User: I'm looking at a nanobody designed against a bacterial transcriptional regulator. How does the starting design sit on it?

Target: MTKEDAGSPPAGEGEKTPLIEYPSVYTFKVMGAQGAGFVEHVRELFKRFLGTELSPDSIREQPSSKGKYVSLSVSVYLLSEEQRRAIYDGLHKDERVIYYL

Starting nanobody: QVQLQESGGGLVQAGGSLRLSCAASGRTSSIKRMGWYRQAPGKEREFVAVILRFGYELYADSVKGRFTISRDNAKNTVYLQMNSLKPEDTAVYYCAALYVEDDDDDDGMEPSEYWGQGTQVTVSS

Computed backbone of the complex, before any changes:
């Protein structure tokens, strides 16, 4: 009997939920209306979530294929699952975030 | 495009449980997020729970600890397990999916939302 066969962890969750070891870099995808300083809004929003500014290289920006939205990939050094959940909760409540993944 | 069909609603006594199902069909690989919302008579539709493509779950404060969202990818179905039901949970429950037409990870995403027709949940005291 081996304790390490307990390495079959994701069986009941269905989808490919990756196990996240903390601390680690995690990328959030955040979408809002094109223009109007949305990148700066999200940078300030994550500053509030994290207590420190993101580096300039933490955000990759692309407009949507039709140009109505801008999609941001925000890379964050996460310390815990609790932090990740808190960030998603904050994204959900933010009025300028139209979609998040 | 995607079609959503809810089921599992009904009448239940306070303290009881119900499990809602939302089956998705069509281009389900382009669904990035699914969730549940509810609307009581005379009120605006409110958020209940959401599950993201990678399984992460968010809940409204009013249902946290009582409701659990889950997903069965083989069936393209999302569930809402509702325990310890209260009369204030009475509402029409709607399934919603965030669909992204360009679903590669490269950004060209044009999102749209699809909604089911709703299923009635009535909790009697």
């Amino acid at each position: 009997m081996t304790k390490e066969d307990a390495g079959s962890p994701p069986a009941g969750e269905g989808e490919k939920t990756p196990l996240i070891e903390y601390p680690s870099v995690y990328t959030f995808k955040v979408m809002g209306a094109q223009g109007a300083g949305f990148v700066e809004h999200v940078r300030e929003l994550f500053k509030r979530f994290l207590g420190t500014e993101l580096s300039p290289d933490s955000i990759r920006e692309q407009p949507s294929s039709k140009g109505k939205y801008v999609s941001l990939s925000v890379s964050v050094y996460l310390l815990s699952e609790e932090q990740r959940r808190a960030i998603y909760d904050g994204l959900h409540k933010d009025e300028r975030v139209i979609y998040y993944l | 495009q995607v079609q959503l069909q809810e089921s599992g609603g009904g009448l239940v006594q306070a303290g009881g449980s119900l499990r809602l199902s939302c089956a998705a069909s069509g281009r389900t690989s382009s669904i990035k997020r699914m969730g549940w919302y509810r609307q009581a008579p005379g009120k605006e539709r409110e958020f209940v729970a959401v599950i993201l493509r990678f399984g992460y779950e968010l809940y409204a404060d009013s249902v946290k600890g009582r409701f659990t969202i889950s997903r069965d990818n083989a069936k393209n179905t999302v569930y809402l397990q509702m325990n310890s039901l209260k009369p204030e949970d009475t509402a029409v429950y709607y399934c919603a999916a965030l669909y992204v037409e360009d679903d590669d990870d490269d950004d060209g995403m044009e999102p749209s939302e699809y909604w089911g027709q709703g299923t009635q949940v009535t909790v009697s005291s």

Expert: The binder's CDR1 rests Lys32 on target Leu101 and Arg33 on target Tyr100. CDR2 residues Leu52, Tyr56 and Leu58, with framework Phe47, cover the target helix bearing Arg84, Arg85, Tyr88 and His92. CDR3 reaches across target Met31, Tyr69 and Tyr99 to the loop around Ser65. Numbering is sequential along each chain, with no antibody scheme. All structures and outcomes here are computed predictions, plausible but untested by experiment.

User: In the first round, binder Gly108 hydrogen-bonds through its backbone to target Ser65. Does Gly108 to Glu improve binding, or is it a liability?

Expert: It's a predicted liability, so the starting design remains the baseline, meaning the best design so far. The variant has no reliable pose, which leaves the cause unclear.

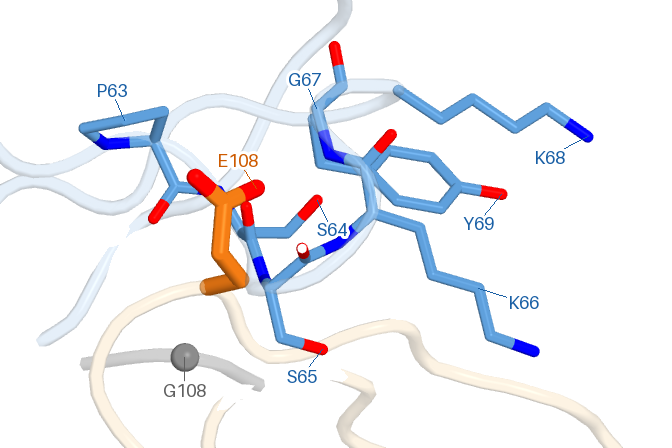
Gly108 to Glu, laid onto the earlier pose near target Ser64, Ser65 and Lys66, with the old side chain gray, the new one orange and target residues blue. The close-ups each come from a single predicted structure, whose polar contacts are dashed; some don't hold up in repeat predictions, and the text doesn't count them.

User: Binder Arg33 lies against target Tyr100. Suppose someone changed Arg33 to Tyr. Would that be an upgrade?

Expert: No, a predicted downgrade, and arginine stays. The binder's placement becomes uncertain. A rigid ring may be a poor substitute for a long, flexible, charged side chain.

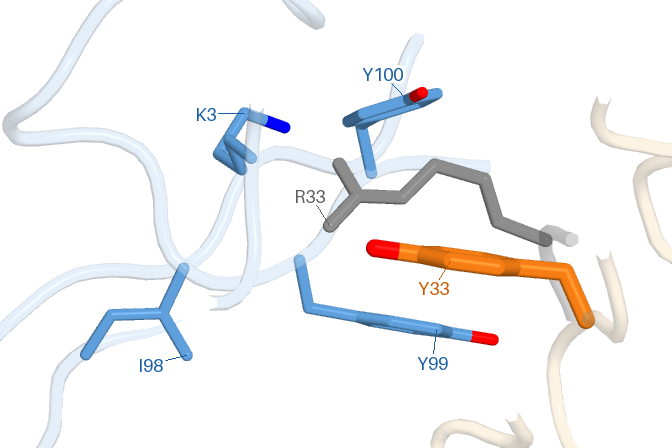
Arg33 to Tyr, beside target Ile98, Tyr99 and Tyr100.

User: Binder Tyr56 touches target Arg84, Arg85 and Tyr88; Glu110 meets target Ser64 and Lys66; Pro111 sits on target Met31, Tyr69 and Tyr99. Is a variant with Tyr56 to Lys, Glu110 to Tyr and Pro111 to Phe predicted to be the better binder?

Expert: No, predicted worse, so none is kept. No dependable pose emerges, and with three contact points changed together, no single mutation can take the blame.

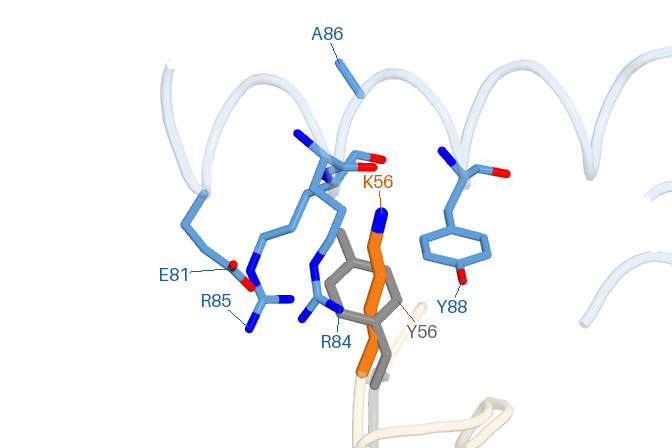
Tyr56 to Lys, overlaid on the earlier pose near target Arg84, Arg85 and Tyr88.

User: Back at the backbone contact with target Ser65, how does Gly108 to Trp look for binding?

Expert: Unremarkable, with predicted binding about the same, so glycine stays. Tryptophan keeps the Ser65 backbone bond and adds target contacts including Met31, Gln62, Pro63 and Tyr69. However, the pose shifts and binder Pro111 leaves Met31, perhaps offsetting the gain.

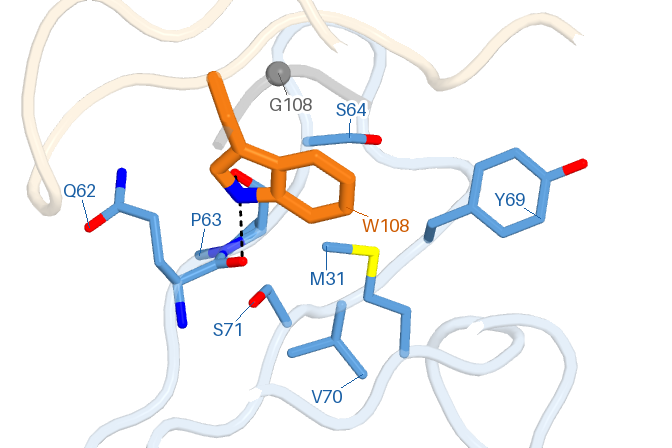
Gly108 to Trp, among target Met31, Gln62, Pro63 and Tyr69.

User: Binder Glu57 only grazes target Arg85. Does Glu57 to Thr reduce binding?

Expert: No, it increases predicted binding, and Thr57 joins the baseline. Threonine makes no lasting target contact, but the binder repositions: its Arg53 hydrogen-bonds to the backbone of target Thr27, and its Phe54 meets target Ile20. The benefit therefore seems indirect.

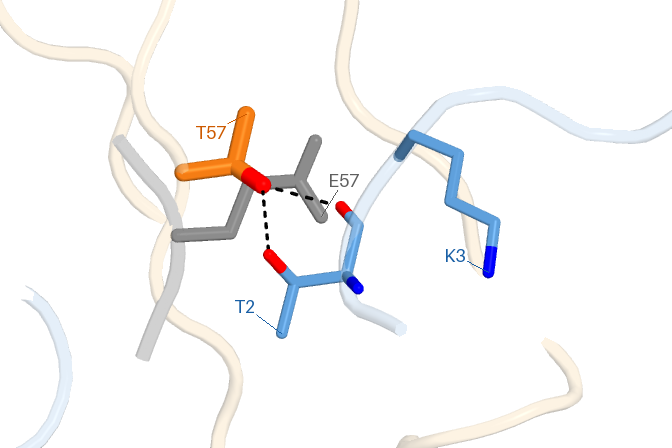
Glu57 to Thr, with target Thr2 and Lys3.

User: Binder Tyr56 lies along target Arg84, Arg85 and Tyr88. Does Tyr56 to Arg improve binding, or is it a liability?

Expert: It's a large predicted liability, and tyrosine stays. The variant cannot be placed reliably. Putting a positive charge beside two target arginines, while losing the ring's packing, is a likely cause.

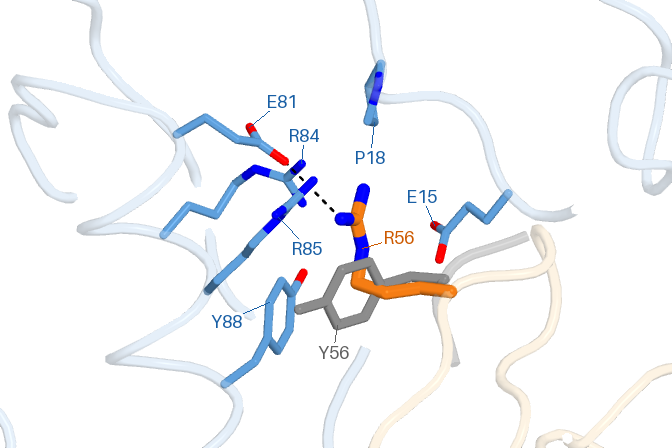
Tyr56 to Arg, near target Glu81, Arg84, Arg85 and Tyr88.

User: Binder Phe54 now rests against target Leu19, Ile20 and Tyr26. Would Phe54 to Leu be an upgrade?

Expert: No, more of a wash in the predictions, so the baseline stands. Leucine keeps target Ile20 and exchanges the other contacts for Pro18 and Arg84, apparently an even trade.

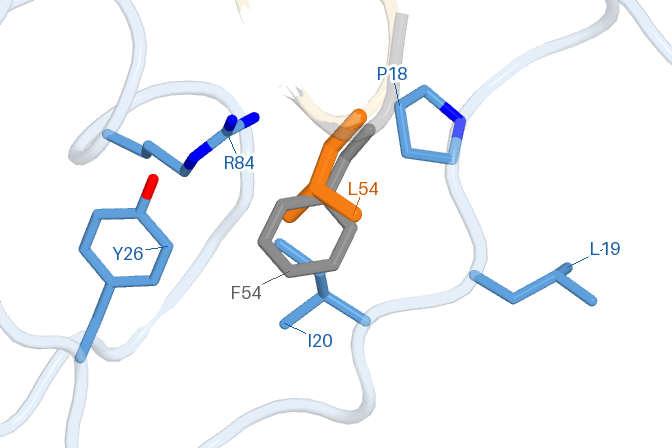
Phe54 to Leu, with target Pro18, Leu19, Ile20, Tyr26 and Arg84.

User: Binder Pro111 nestles against target Met31, Tyr69 and Tyr99. Is the Pro111 to Arg variant predicted to be the better binder?

Expert: No, predicted far worse, and proline stays. There is no trustworthy pose to inspect, but this largely hydrophobic patch probably suits a compact ring better than a long, charged chain. Proline may also stiffen CDR3.

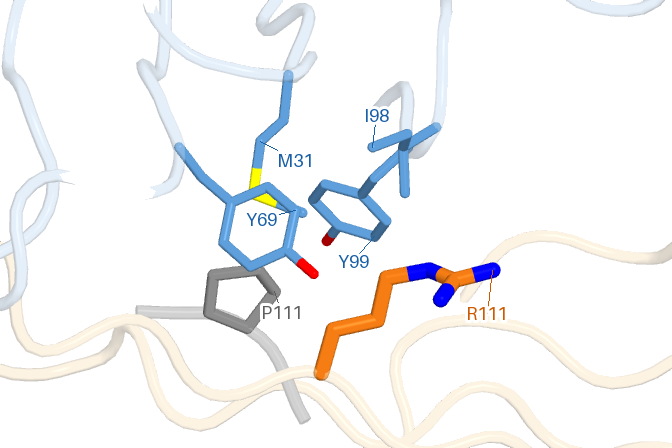
Pro111 to Arg, beside target Met31, Tyr69 and Tyr99.

User: With binder Phe54 still on target Leu19, Ile20 and Tyr26, how does Phe54 to Ser look?

Expert: Promising: predicted binding improves, and Ser54 is carried forward. Serine hydrogen-bonds to target Arg84 in a shifted pose, while binder Arg53 and Glu110 lose bonds to the backbones of target Thr27 and Ser65, respectively. Since leucine only matches phenylalanine, a small polar group may let this loop settle better than a hydrophobic one.

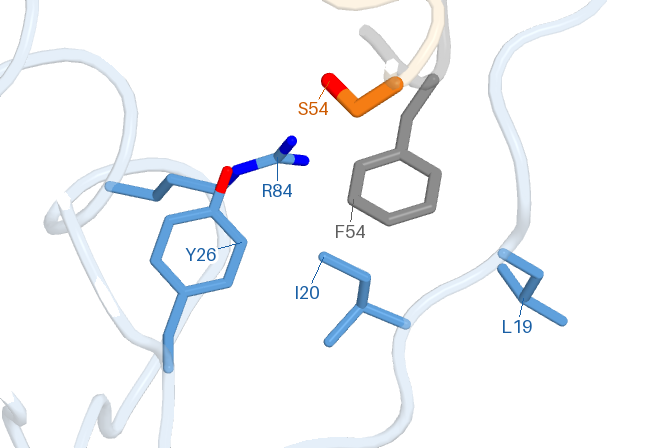
Phe54 to Ser, with target Leu19, Ile20, Tyr26 and Arg84.

User: In this baseline, binder Arg33 hydrogen-bonds to the backbone of target Tyr100. Does Arg33 to Tyr reduce binding here?

Expert: Yes, it sharply reduces predicted binding, so arginine stays. The pose is again uncertain, but tyrosine probably cannot reproduce arginine's bond to that backbone.

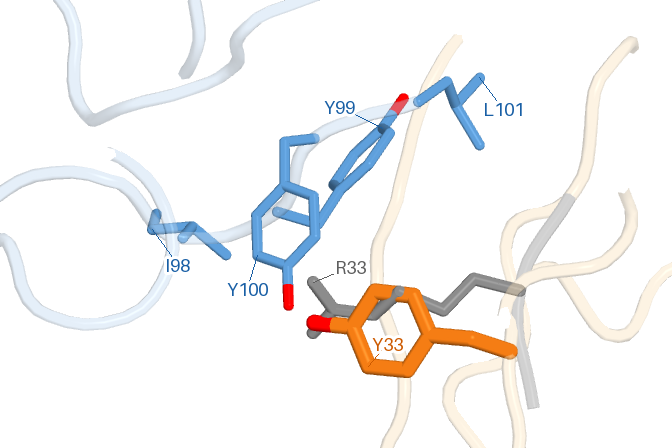
Arg33 to Tyr, near target Tyr99, Tyr100 and Leu101.

User: Binder Asp102 has no stable target contact, Gly108 now just brushes target Ser65, and Glu110 hydrogen-bonds to target Ser64 and the Lys66 backbone. Does combining Asp102 to Tyr, Gly108 to Glu and Glu110 to Asp improve binding, or is it a liability?

Expert: It improves predicted binding, and all three enter the baseline. In a shifted pose, Glu108 forms a salt bridge with target Lys29, a hydrogen bond to Ser71 and backbone bonds along Pro63 to Ser65. Binder Asp110 lies against target Lys66, Lys68 and Tyr69, while Tyr102 only skims target Lys29 and Gln62. Binder Arg33 and Asp107 also gain packing.

Acidic side chains plausibly suit these lysines. Yet Gly108 to Glu alone fares worse in the starting design, so its value seems to depend on its surroundings, and the credit belongs to the combination.

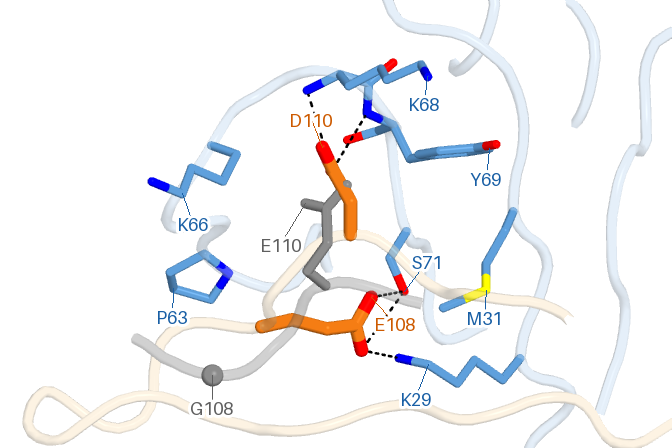
Glu110 to Asp and Gly108 to Glu, with target Lys29, Lys66, Lys68 and Ser71.

User: Binder Tyr102 skims target Lys29 and Gln62, Asp103 grazes target Ser65, and Asp110 bonds to the target's Lys68 backbone. Suppose someone made Tyr102 to Phe, Asp103 to Ala and Asp110 to Ser. Would that be an upgrade?

Expert: No, a steep predicted downgrade, and the baseline holds. No convincing pose results. Removing two negative charges near a lysine-rich surface could be responsible, though this round cannot separate the mutations.

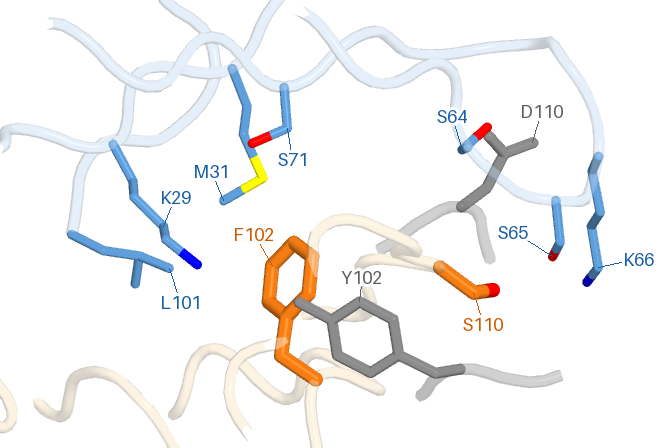
Asp110 to Ser and Tyr102 to Phe, with target Lys29, Ser65 and Lys66.

User: Binder Arg33 now touches target Leu101 as well as bonding to the Tyr100 backbone. Is Arg33 to Met predicted to give the better binder?

Expert: No, predicted far worse, so arginine remains. The binder's position is unresolved. Methionine is long and flexible but cannot donate a side-chain hydrogen bond; together with the tyrosine results, that suggests arginine's charged tip matters.

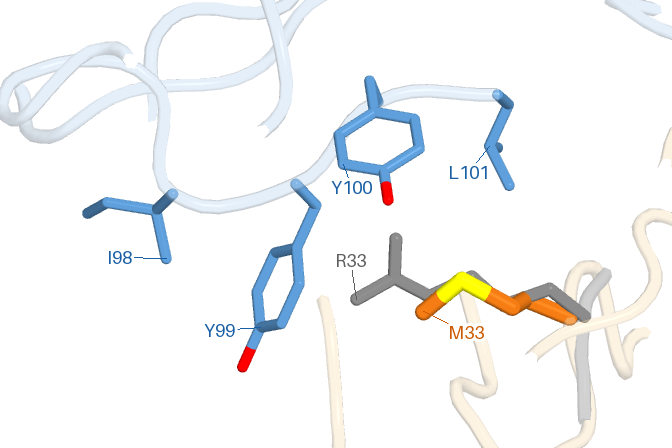
Arg33 to Met, superimposed on the earlier pose beside target Tyr100 and Leu101.

User: Binder Tyr56 still covers target Arg84, Arg85 and Tyr88. How does Tyr56 to Trp look?

Expert: Poor; predicted binding deteriorates greatly, and tyrosine stays. Tryptophan keeps those partners and adds target Glu81, while binder Leu98 gains target Leu101, so the contacts don't explain the loss. The pose shifts, possibly to accommodate the larger ring.

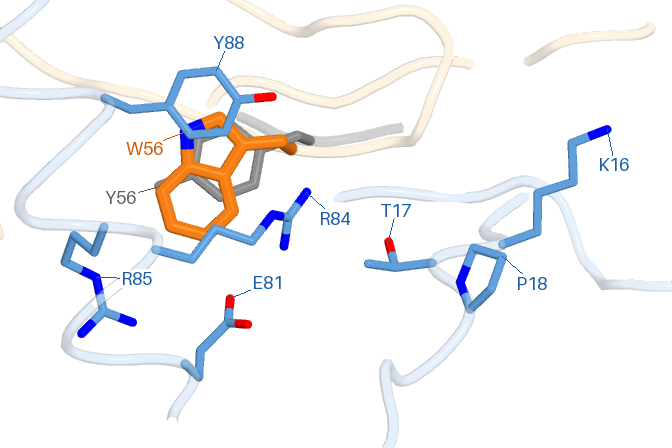
Tyr56 to Trp, beside target Glu81, Arg84, Arg85 and Tyr88.

User: Binder Tyr102 brushes target Lys29 and Gln62; Asp110 meets target Lys66, Lys68 and Tyr69; Pro111 rests on target Met31, Tyr69 and Tyr99. Do Tyr102 to Val, Asp110 to Glu and Pro111 to Asp together reduce binding?

Expert: Yes, predicted binding falls steeply, and none is kept. The variant has no reliable placement. A charge replacing Pro111 is a reasonable suspect, given the arginine result there, but the other mutations may contribute.

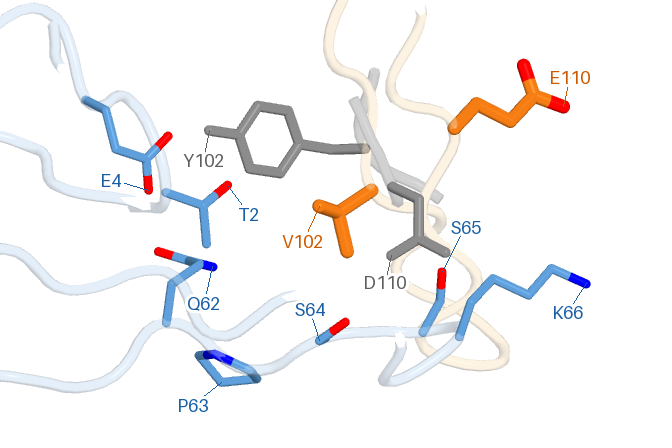
Asp110 to Glu and Tyr102 to Val, laid onto the earlier pose near target Gln62, Ser64 and Lys66.

User: Binder Asp107 leans on target Pro63, Ser64 and Ser65. Does Asp107 to Phe improve binding, or is it a liability?

Expert: Neither; it's predicted to be neutral, so aspartate stays. Phenylalanine touches the same residues despite a shift in pose, suggesting that this contact depends little on side-chain chemistry.

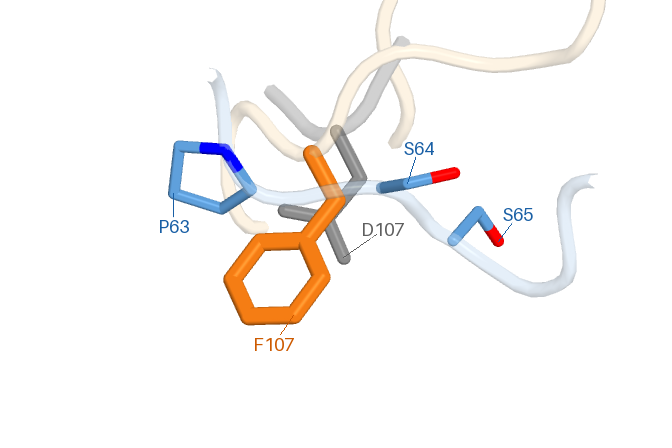
Asp107 to Phe, alongside target Pro63, Ser64 and Ser65.

User: Binder Tyr102 lightly touches target Lys29 and Gln62, Asp110 sits against target Lys66, Lys68 and Tyr69, and Glu113 rests on target Tyr99. Would Tyr102 to Asp, Asp110 to Glu and Glu113 to Asp together be an upgrade?

Expert: No, a predicted downgrade, leaving the baseline unchanged. Asp102 finds no steady partner. Glu110 bonds to target Ser64 and keeps Lys66 but loses Lys68 and Tyr69, while Asp113 adds a hydrogen bond to target Tyr99. As the pose shifts, binder Arg33 and Leu52 leave target Leu101, and binder Asp107 leaves target Ser64. The lost packing may outweigh the new bonds.

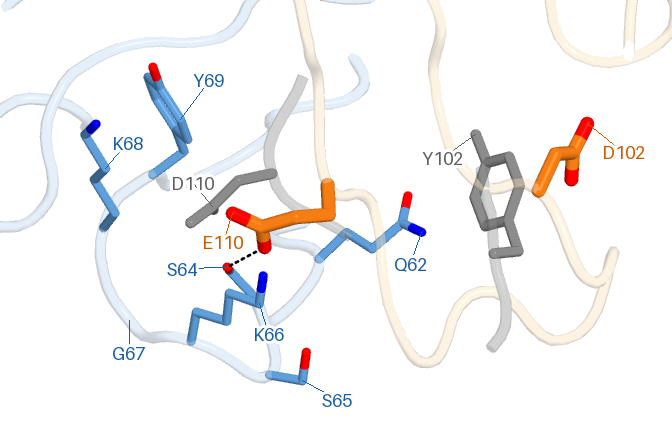
Asp110 to Glu and Tyr102 to Asp, with target Ser64, Lys66, Lys68 and Tyr69.

User: Which variant ranks highest overall?

Expert: The one carrying Glu57 to Thr, Phe54 to Ser, Asp102 to Tyr, Gly108 to Glu and Glu110 to Asp. It is predicted to bind far better than the start, with a confidently modelled interface.

Its sequence: QVQLQESGGGLVQAGGSLRLSCAASGRTSSIKRMGWYRQAPGKEREFVAVILRSGYTLYADSVKGRFTISRDNAKNTVYLQMNSLKPEDTAVYYCAALYVEYDDDDDEMDPSEYWGQGTQVTVSS

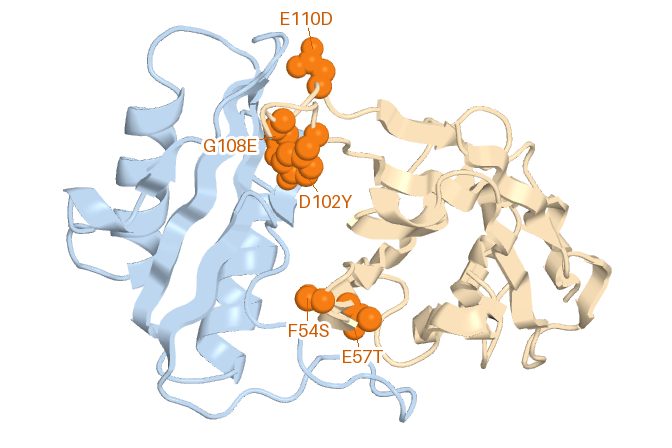
The whole final complex, with the target pale blue, the binder pale orange and side chains that differ from the start as orange spheres.

User: What does this target want from a binder?

Expert: The predictions favor three anchors on the binder: arginine at 33 to reach the target's Tyr100 backbone and Leu101, tyrosine at 56 against the target helix, and compact proline at 111 on target Met31, Tyr69 and Tyr99. Binder Lys32, Phe47, Leu52, Leu58, Leu98 and Glu113 supply surrounding packing, though none is varied alone.

In CDR3, they favor Glu108 and Asp110 facing the target's lysines, taken as a set with Tyr102, and backbone bonding along target Pro63 to Ser65. In CDR2, they favor small polar residues at 54 and 57, perhaps indirectly, since neither holds a steady contact in the final complex. Binder position 107 accepts aspartate or phenylalanine.

They argue against tyrosine or methionine at 33, positive charge or a larger ring at 56, and charge or bulk at 111. Extra contact alone is a poor guide: tryptophan touches more of the target at both 108 and 56, yet predicted binding is comparable at the first and far worse at the second.